# Recognition of an RWD domain by a nanobody

The target, from an RWD domain-containing protein of Protostomia: MACLARLKEDIRVLETAFPRVHNRFQVLTATVDELTCRFIGRNGEKFDVQANITETYPQTAPIWFSDSEDASTLGIVGELANTKPEQFNILYQTKLLIEGYADSMI

The starting nanobody (VHH): EVQLQASGGGLVQAGGSLRLSCAASGRTDRIFGMAWFRQAPGKEREFVTAINFSGSRTSYTDSVKGRFTISRDNAKNTVYLEMNSLKPEDTAVYYCATSRNLSFSGGPEPEIYDYWGQGTQVTVSS

Modelled complex:
């Protein structure tokens, strides 16, 4: 359907922009219902966040979460809940995630 | 690759206003921060203002603070520069710029920017 076709294209773009060898941000897995991203800090520390992608993508936002107790990660994930409908696509959402980590100076 | 098209320049009297636009096209998936620079005849290109991807952080060179406002519309991949209270000293070619690396705050150093627009002329008459 249109939602799935849009999602597949967005995944393709995202994986091209942030391959697993990228030195600061990596898309580790990307499927039609799940996304795992890794931010790499200045000292090599890894910060992983996950998203569940809903079937009405991009009309509904991905649901981001992390098992981390890191304050920066929890803050960044919380900020993604404050987005507008035109910002719900994963290309926009990952840019906000990357920017949040960069702003944390880690 | 990324193409940047700056527009909106023109001739205006001192105290007047202009709104510049910089539209990005091509591989815009890698665009984060964007900046405006300007170059007056016989001078070095100088930093004017920058904005991060979300628009939550902006910076301005001292001479334009309070008079210029940068903003962006990410749905259109476009950044704007609203210039008010224009002075003859603002006369320059205005260039927009962006970087493909993940340097997100933007900065005054032109060396961090990989992509540049062709520029748009702003002329402020006294």

Numbering is sequential along each chain. Nothing here is measured in the laboratory; structures and binding effects alike are computed.

The site is largely helical. Target Tyr92, Lys95, Leu96 and Ile98 offer packing surface beside the acidic Glu99 and Asp103, while Phe18, His22, Arg24 and Phe25 form an adjoining patch. The nanobody sets CDR1 against target Lys95, CDR2 around Glu99, and CDR3 against Phe18, His22 and Ile98. Each candidate is built from and compared with the parent, the best design so far.

1. In the variant with Leu102 to Phe and Glu109 to Ser, predicted recognition of the target is far better. In CDR3, Phe102 keeps the leucine's contacts with target Phe18, His22 and Ile98 and adds Arg24 and Phe25, although binder Arg30 loses a hydrogen bond to the target backbone. Position 109 has no steady partner either way, so fuller packing by the broad ring is the likelier cause. Both changes carry forward.

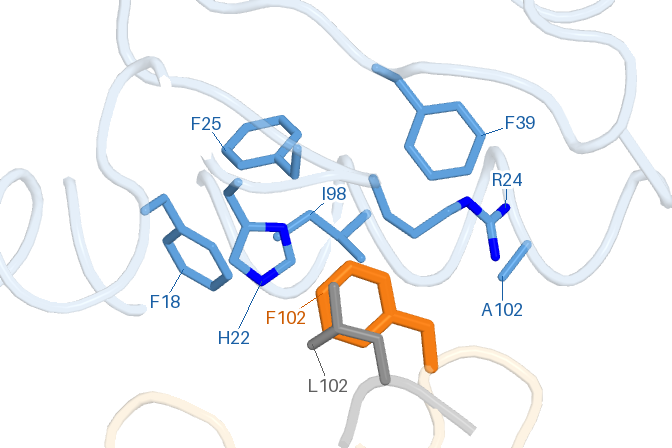
Leu102 to Phe near target Phe18, His22, Arg24 and Ile98, with the old side chain gray, the new orange and target residues blue. Throughout, dashed lines are the polar contacts of just the one model drawn; only those that persist from model to model count as bonds in the text.

2. The predicted outcome of Phe53 to Trp with Phe102 to Leu is a large loss of binding. The parent's Phe53, in CDR2, rests against target Tyr92, Lys95 and Leu96, whereas this candidate cannot be placed reliably. Tryptophan may crowd that helix while leucine gives up the wider CDR3 packing. The parent stays.

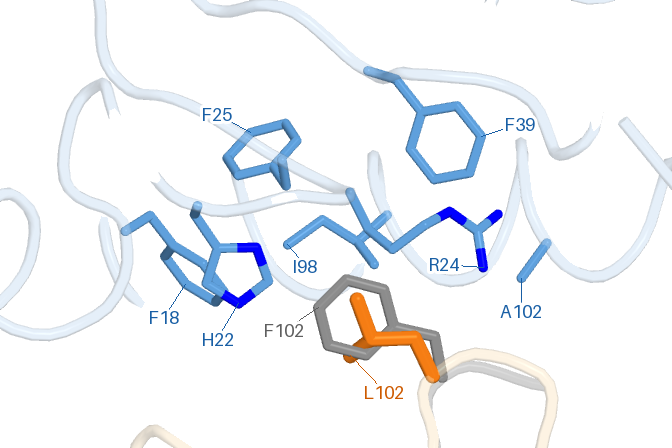
Phe102 to Leu, overlaid on the parent's pose, near target Phe18, His22 and Ile98.

3. With Asp29 to Asn and Asn52 to Met, the nanobody is expected to bind far less readily. In the parent, Asp29 touches target Ala17 and Asn52 lies against target Glu99. No dependable binding mode emerges, perhaps because methionine is too long and nonpolar beside that carboxylate. Neither change is kept.

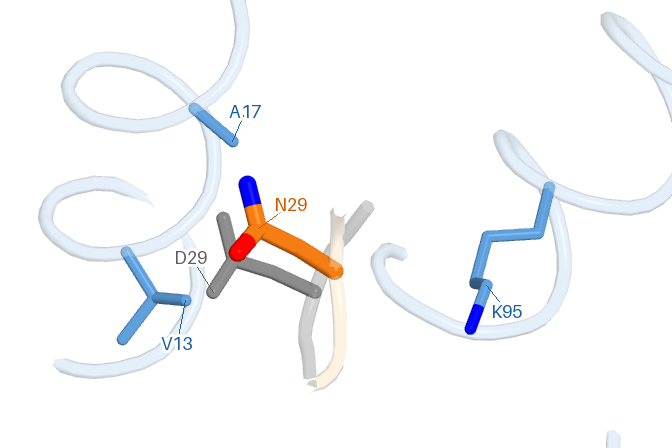
Asp29 to Asn, overlaid on the parent's pose, near target Val13, Ala17 and Lys95.

4. In the variant with Arg57 to Ser and Asp114 to Asn, modelled recognition is far poorer. Its placement is uncertain, but serine cannot replace the salt bridge from Arg57, in CDR2, to target Asp103. Binder Asp114 has no steady partner on the target, making the bridge the more obvious suspect. The parent stands.

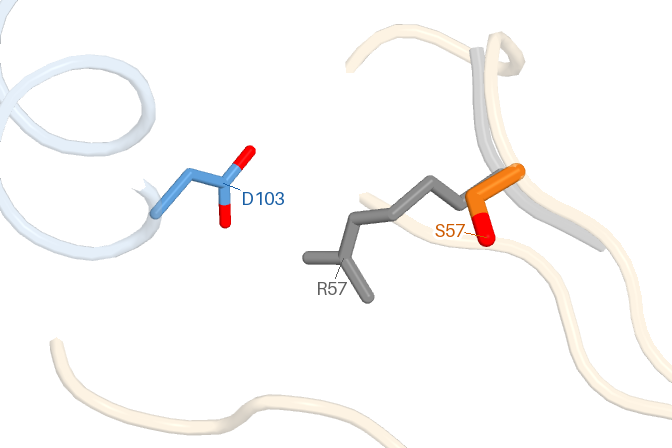
Arg57 to Ser, overlaid on the parent's pose, near target Asp103.

5. The computed outcome of Met34 to Thr with Phe102 to Tyr is a large loss of binding. Tyr102 meets target Arg24, Ile98 and Ala102 but leaves Phe18, His22 and Phe25, suggesting that the hydroxyl fits poorly there. Binder position 34 has no lasting target contact, though it could affect loop support. A new contact between binder Ala75 and target Glu86 does not compensate, and both changes are dropped.

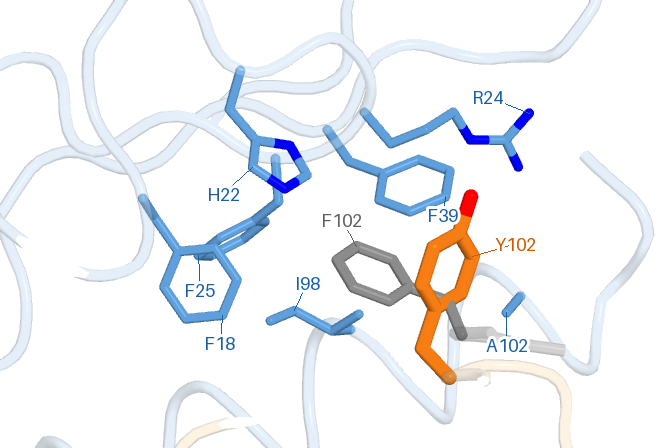
Phe102 to Tyr near target Phe18, Arg24, Ile98 and Ala102.

6. Given Arg27 to Gly and Phe102 to Ser, the nanobody is predicted to bind less readily. Ser102 touches only target Arg24 and seems too small to cover the aromatic patch. In CDR1, Gly27 loses the arginine's glancing contact with target Thr16 and Ala17. The parent remains.

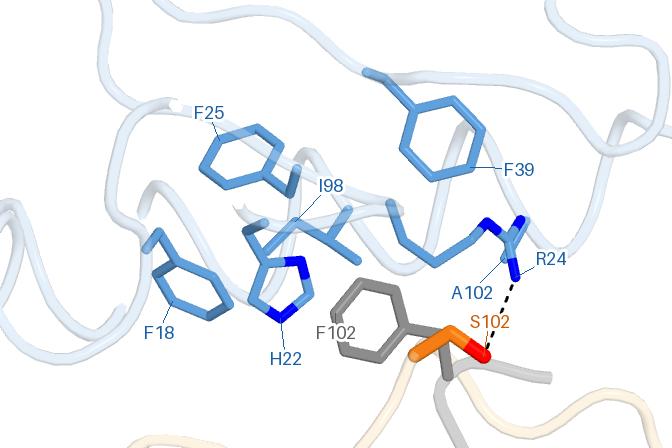
Phe102 to Ser near target Phe18, Arg24 and Ile98.

7. In the variant with Phe32 to Tyr and Ser103 to Asn, predicted recognition is far poorer. The parent's Phe32, in CDR1, lies against target Lys95 and Ile98, while its Ser103 only grazes target Arg42 and Ala102. Burying a hydroxyl at position 32 may be costly, but there is no trustworthy complex to show it. Neither change is kept.

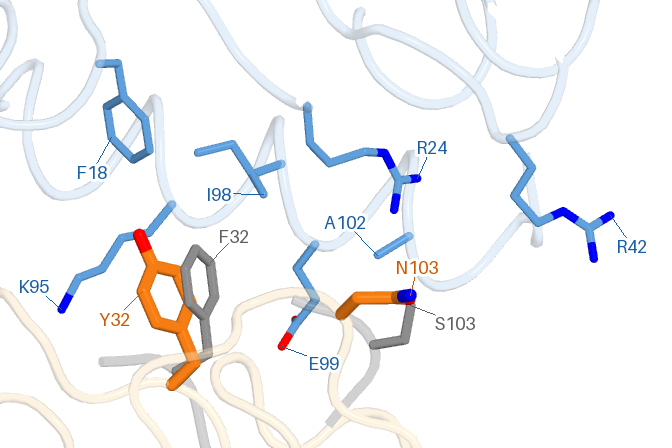
Phe32 to Tyr and Ser103 to Asn near target Lys95, Ile98, Arg42 and Ala102.

8. The predicted outcome of Thr28 to Gly with Phe102 to Ser is a loss of binding. The nanobody docks differently, and position 28 loses its backbone hydrogen bond to target Lys95. Ser102 now hydrogen-bonds to target Lys46, Ser68 and Glu69 and touches Phe47, which suggests that the ring helps hold the original orientation. The parent stays.

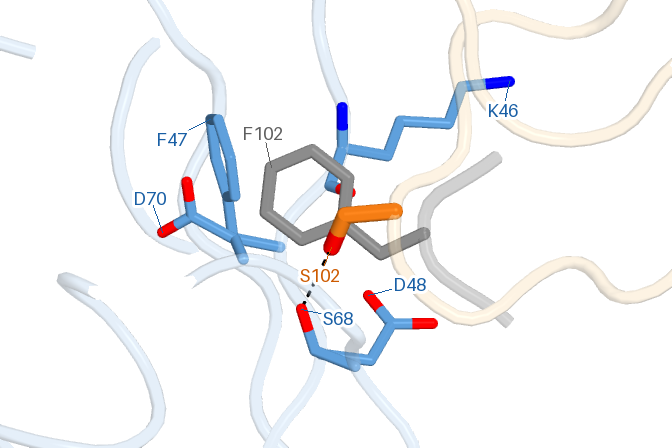
Phe102 to Ser, with the parent overlaid on the new pose, near target Lys46, Phe47 and Ser68.

9. With Ser56 to Thr and Ser103 to Asp, the nanobody is expected to bind more readily. Where serine made only light contact, binder Asp103 forms salt bridges with target Arg24 and Arg42. Binder Asp29 also gains a backbone hydrogen bond to target Lys95. Position 56 stays clear of the target, so charge pairing is a plausible explanation. This candidate becomes the parent.

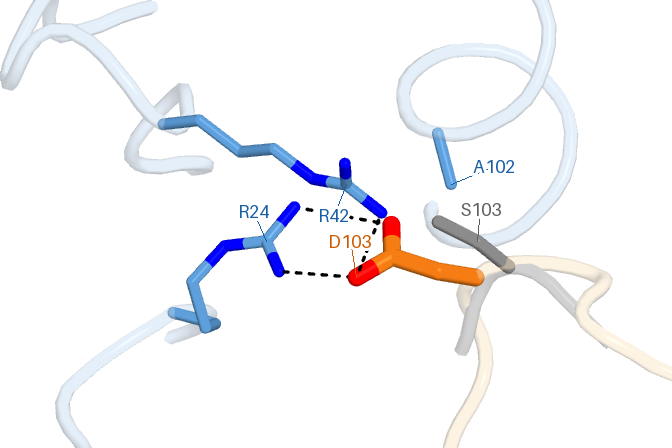
Ser103 to Asp near target Arg24, Arg42 and Ala102.

10. In the variant with Asn52 to Ser and Ser54 to His, computed recognition is far poorer. Both parent residues engage target Glu99, with Ser54 hydrogen-bonding through backbone and side chain. The candidate has no reliable placement; a bulky imidazole and a shortened neighbour probably disrupt this compact arrangement. Both changes are dropped.

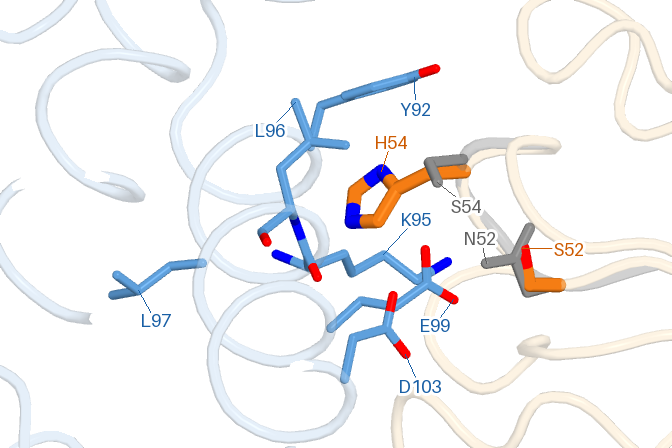
Asn52 to Ser and Ser54 to His, overlaid on the parent's pose, near target Leu96 and Glu99.

11. The modelled outcome of Phe53 to Leu with Arg57 to Thr is a large loss of binding. The changes remove the ring lying on target Tyr92, Lys95 and Leu96 and the charge paired with target Asp103. No convincing complex results, and either loss could be responsible. The parent stands.

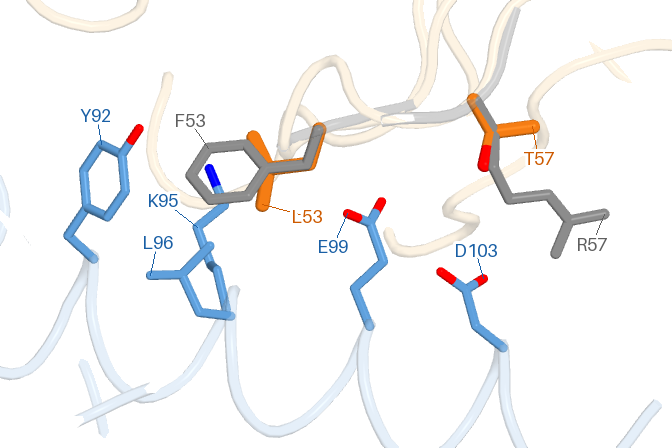
Phe53 to Leu and Arg57 to Thr, overlaid on the parent's pose, near target Tyr92, Leu96 and Asp103.

12. Carrying Arg30 to Trp and Asn52 to Gly, the nanobody is predicted to bind far less readily. Arg30 touches only target Ala17, whereas Trp30 also reaches Val13, Leu14, Phe18, Leu91, Thr94 and Lys95. Gly52, however, scarcely meets target Glu99. Glycine may loosen CDR2, or the indole may strain CDR1; added contact alone does not ensure a gain. Neither change is kept.

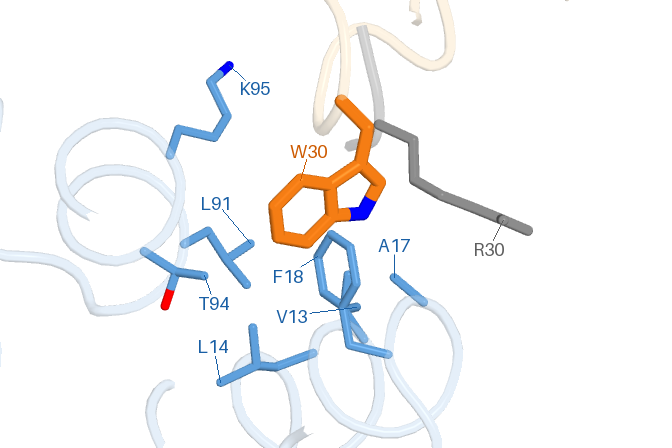
Arg30 to Trp near target Val13, Ala17, Phe18 and Leu91.

13. In the variant with Ile31 to Leu and Phe32 to Asn, predicted recognition is far poorer. The parent's Ile31 backbone bonds to target Lys95, and its Phe32 covers target Phe18, Lys95 and Ile98. The new binding mode is unresolved, but a small polar amide is probably a poor substitute on this greasy surface. The parent remains.

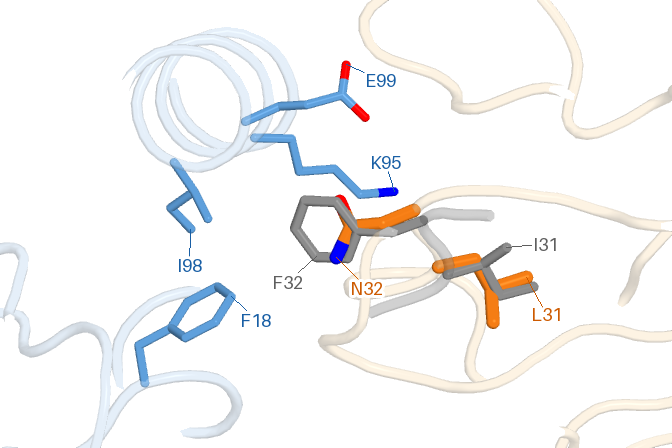
Ile31 to Leu and Phe32 to Asn, overlaid on the parent's pose, near target Phe18, Lys95 and Ile98.

14. The computed outcome of Phe53 to Lys with Arg57 to Asp is a large loss of binding. The candidate cannot be positioned with confidence. In the parent's geometry, lysine would replace a ring beside target Lys95, and aspartate would face target Asp103 in place of a salt bridge, so both could repel. Both changes are dropped.

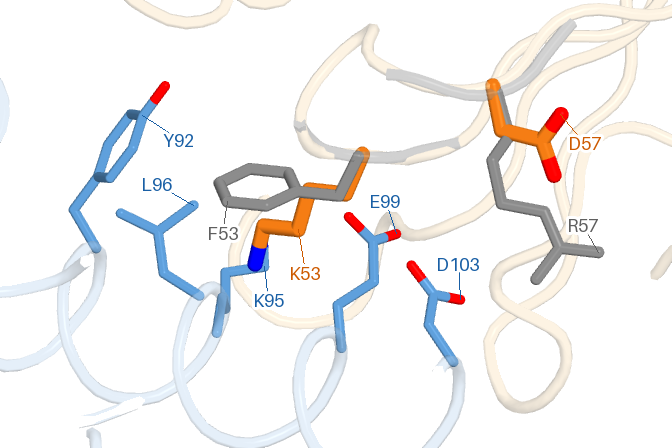
Phe53 to Lys and Arg57 to Asp, overlaid on the parent's pose, near target Lys95, Glu99 and Asp103.

15. With Arg30 to Ile and Phe32 to Tyr, the nanobody is expected to bind less readily. Ile30 leaves target Ala17, and Tyr32 keeps target Lys95 and Ile98 but loses Phe18. The backbone bond from binder Asp29 to target Lys95 also disappears. Tyr32 again accompanies a setback, casting suspicion on its hydroxyl. The parent stays.

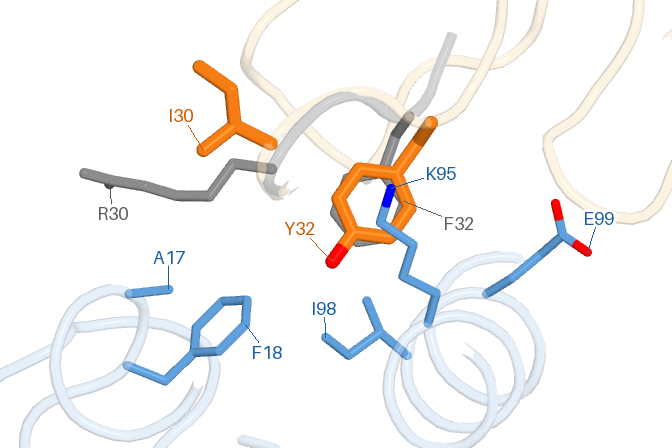
Arg30 to Ile and Phe32 to Tyr near target Ala17, Phe18, Lys95 and Ile98.

16. In the variant with Phe102 to Tyr and Asp103 to Arg, modelled recognition is poorer. Binder Arg103 puts positive charge beside target Arg24 and Arg42, probably turning attraction into repulsion. Tyr102 hydrogen-bonds to target Arg24 and reaches Phe39 and Ala102 but leaves His22. Binder Asp29 trades its bond to target Lys95 for contact with Ala17. Neither change is kept.

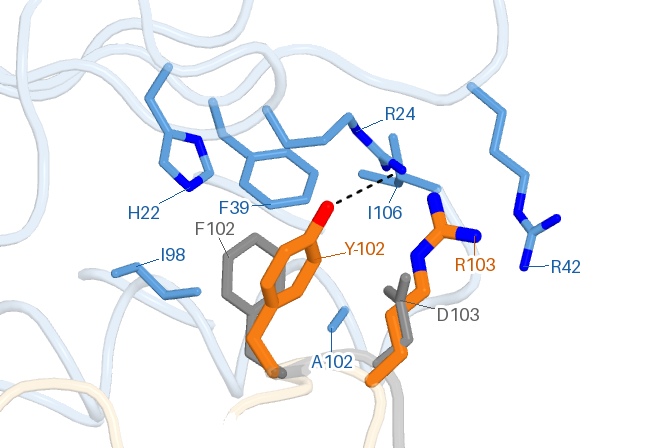
Phe102 to Tyr and Asp103 to Arg near target His22, Arg24, Phe39 and Arg42.

17. The predicted outcome of Arg30 to Ile with Asp103 to Asn is a gain in binding. Ile30 only brushes target Ala17, and Asn103 exchanges the salt bridges for faint contact with target Arg24 and Ala102. Binder Asp29 also loses its bond to target Lys95. The contacts do not explain the gain, though the bridges appear dispensable. Both changes carry forward.

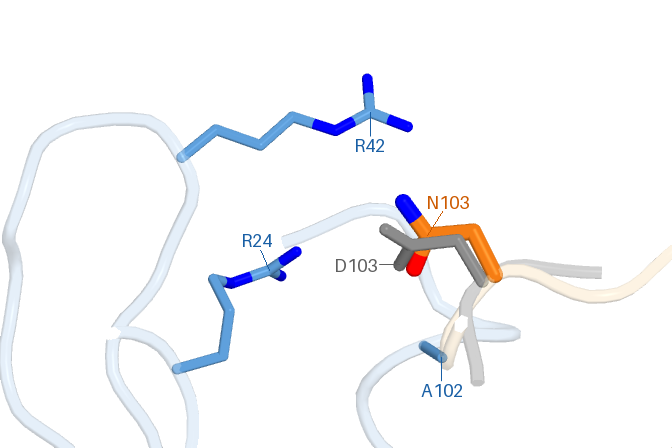
Asp103 to Asn near target Arg24, Arg42 and Ala102.

Candidate 17 is the best design overall: EVQLQASGGGLVQAGGSLRLSCAASGRTDIIFGMAWFRQAPGKEREFVTAINFSGTRTSYTDSVKGRFTISRDNAKNTVYLEMNSLKPEDTAVYYCATSRNFNFSGGPSPEIYDYWGQGTQVTVSS

It differs from the start by Arg30 to Ile, Ser56 to Thr, Leu102 to Phe, Ser103 to Asn and Glu109 to Ser. Its predicted binding is far better, with moderate confidence in the modelled interface.

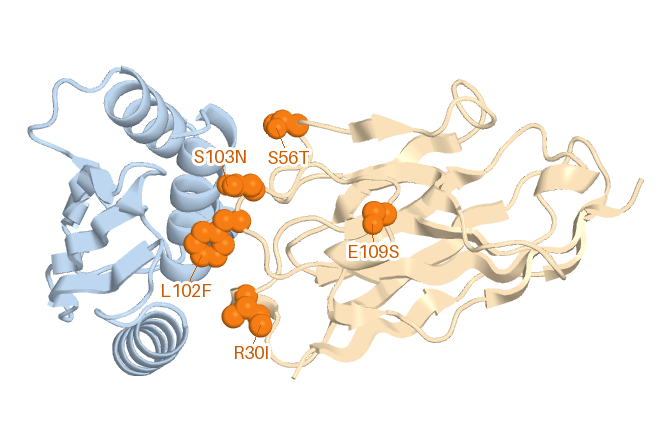
The final complex, with the target pale blue, the nanobody pale orange and side chains that differ from the start as orange spheres.

Against this target, the predictions favor phenylalanine in each binding loop: Phe32 on target Lys95 and Ile98, Phe53 on Tyr92, Lys95 and Leu96, and Phe102 among Phe18, His22, Arg24, Phe25 and Ile98. They also favor compact, polar Asn52 and Ser54 at target Glu99, and positive Arg57 opposite target Asp103. The binder's Thr28 and Ile31 backbones hold target Lys95, while framework Asn74 bonds to target Tyr92. Binder position 103 accepts aspartate or asparagine, and position 30 needs little contact.

Because changes come in pairs, individual preferences remain inferences. With that caution, the predictions disfavor shrinking or enlarging the rings, adding hydroxyls to them, disturbing the residues around target Glu99, and placing like charge beside target Lys95, Asp103, Arg24 or Arg42.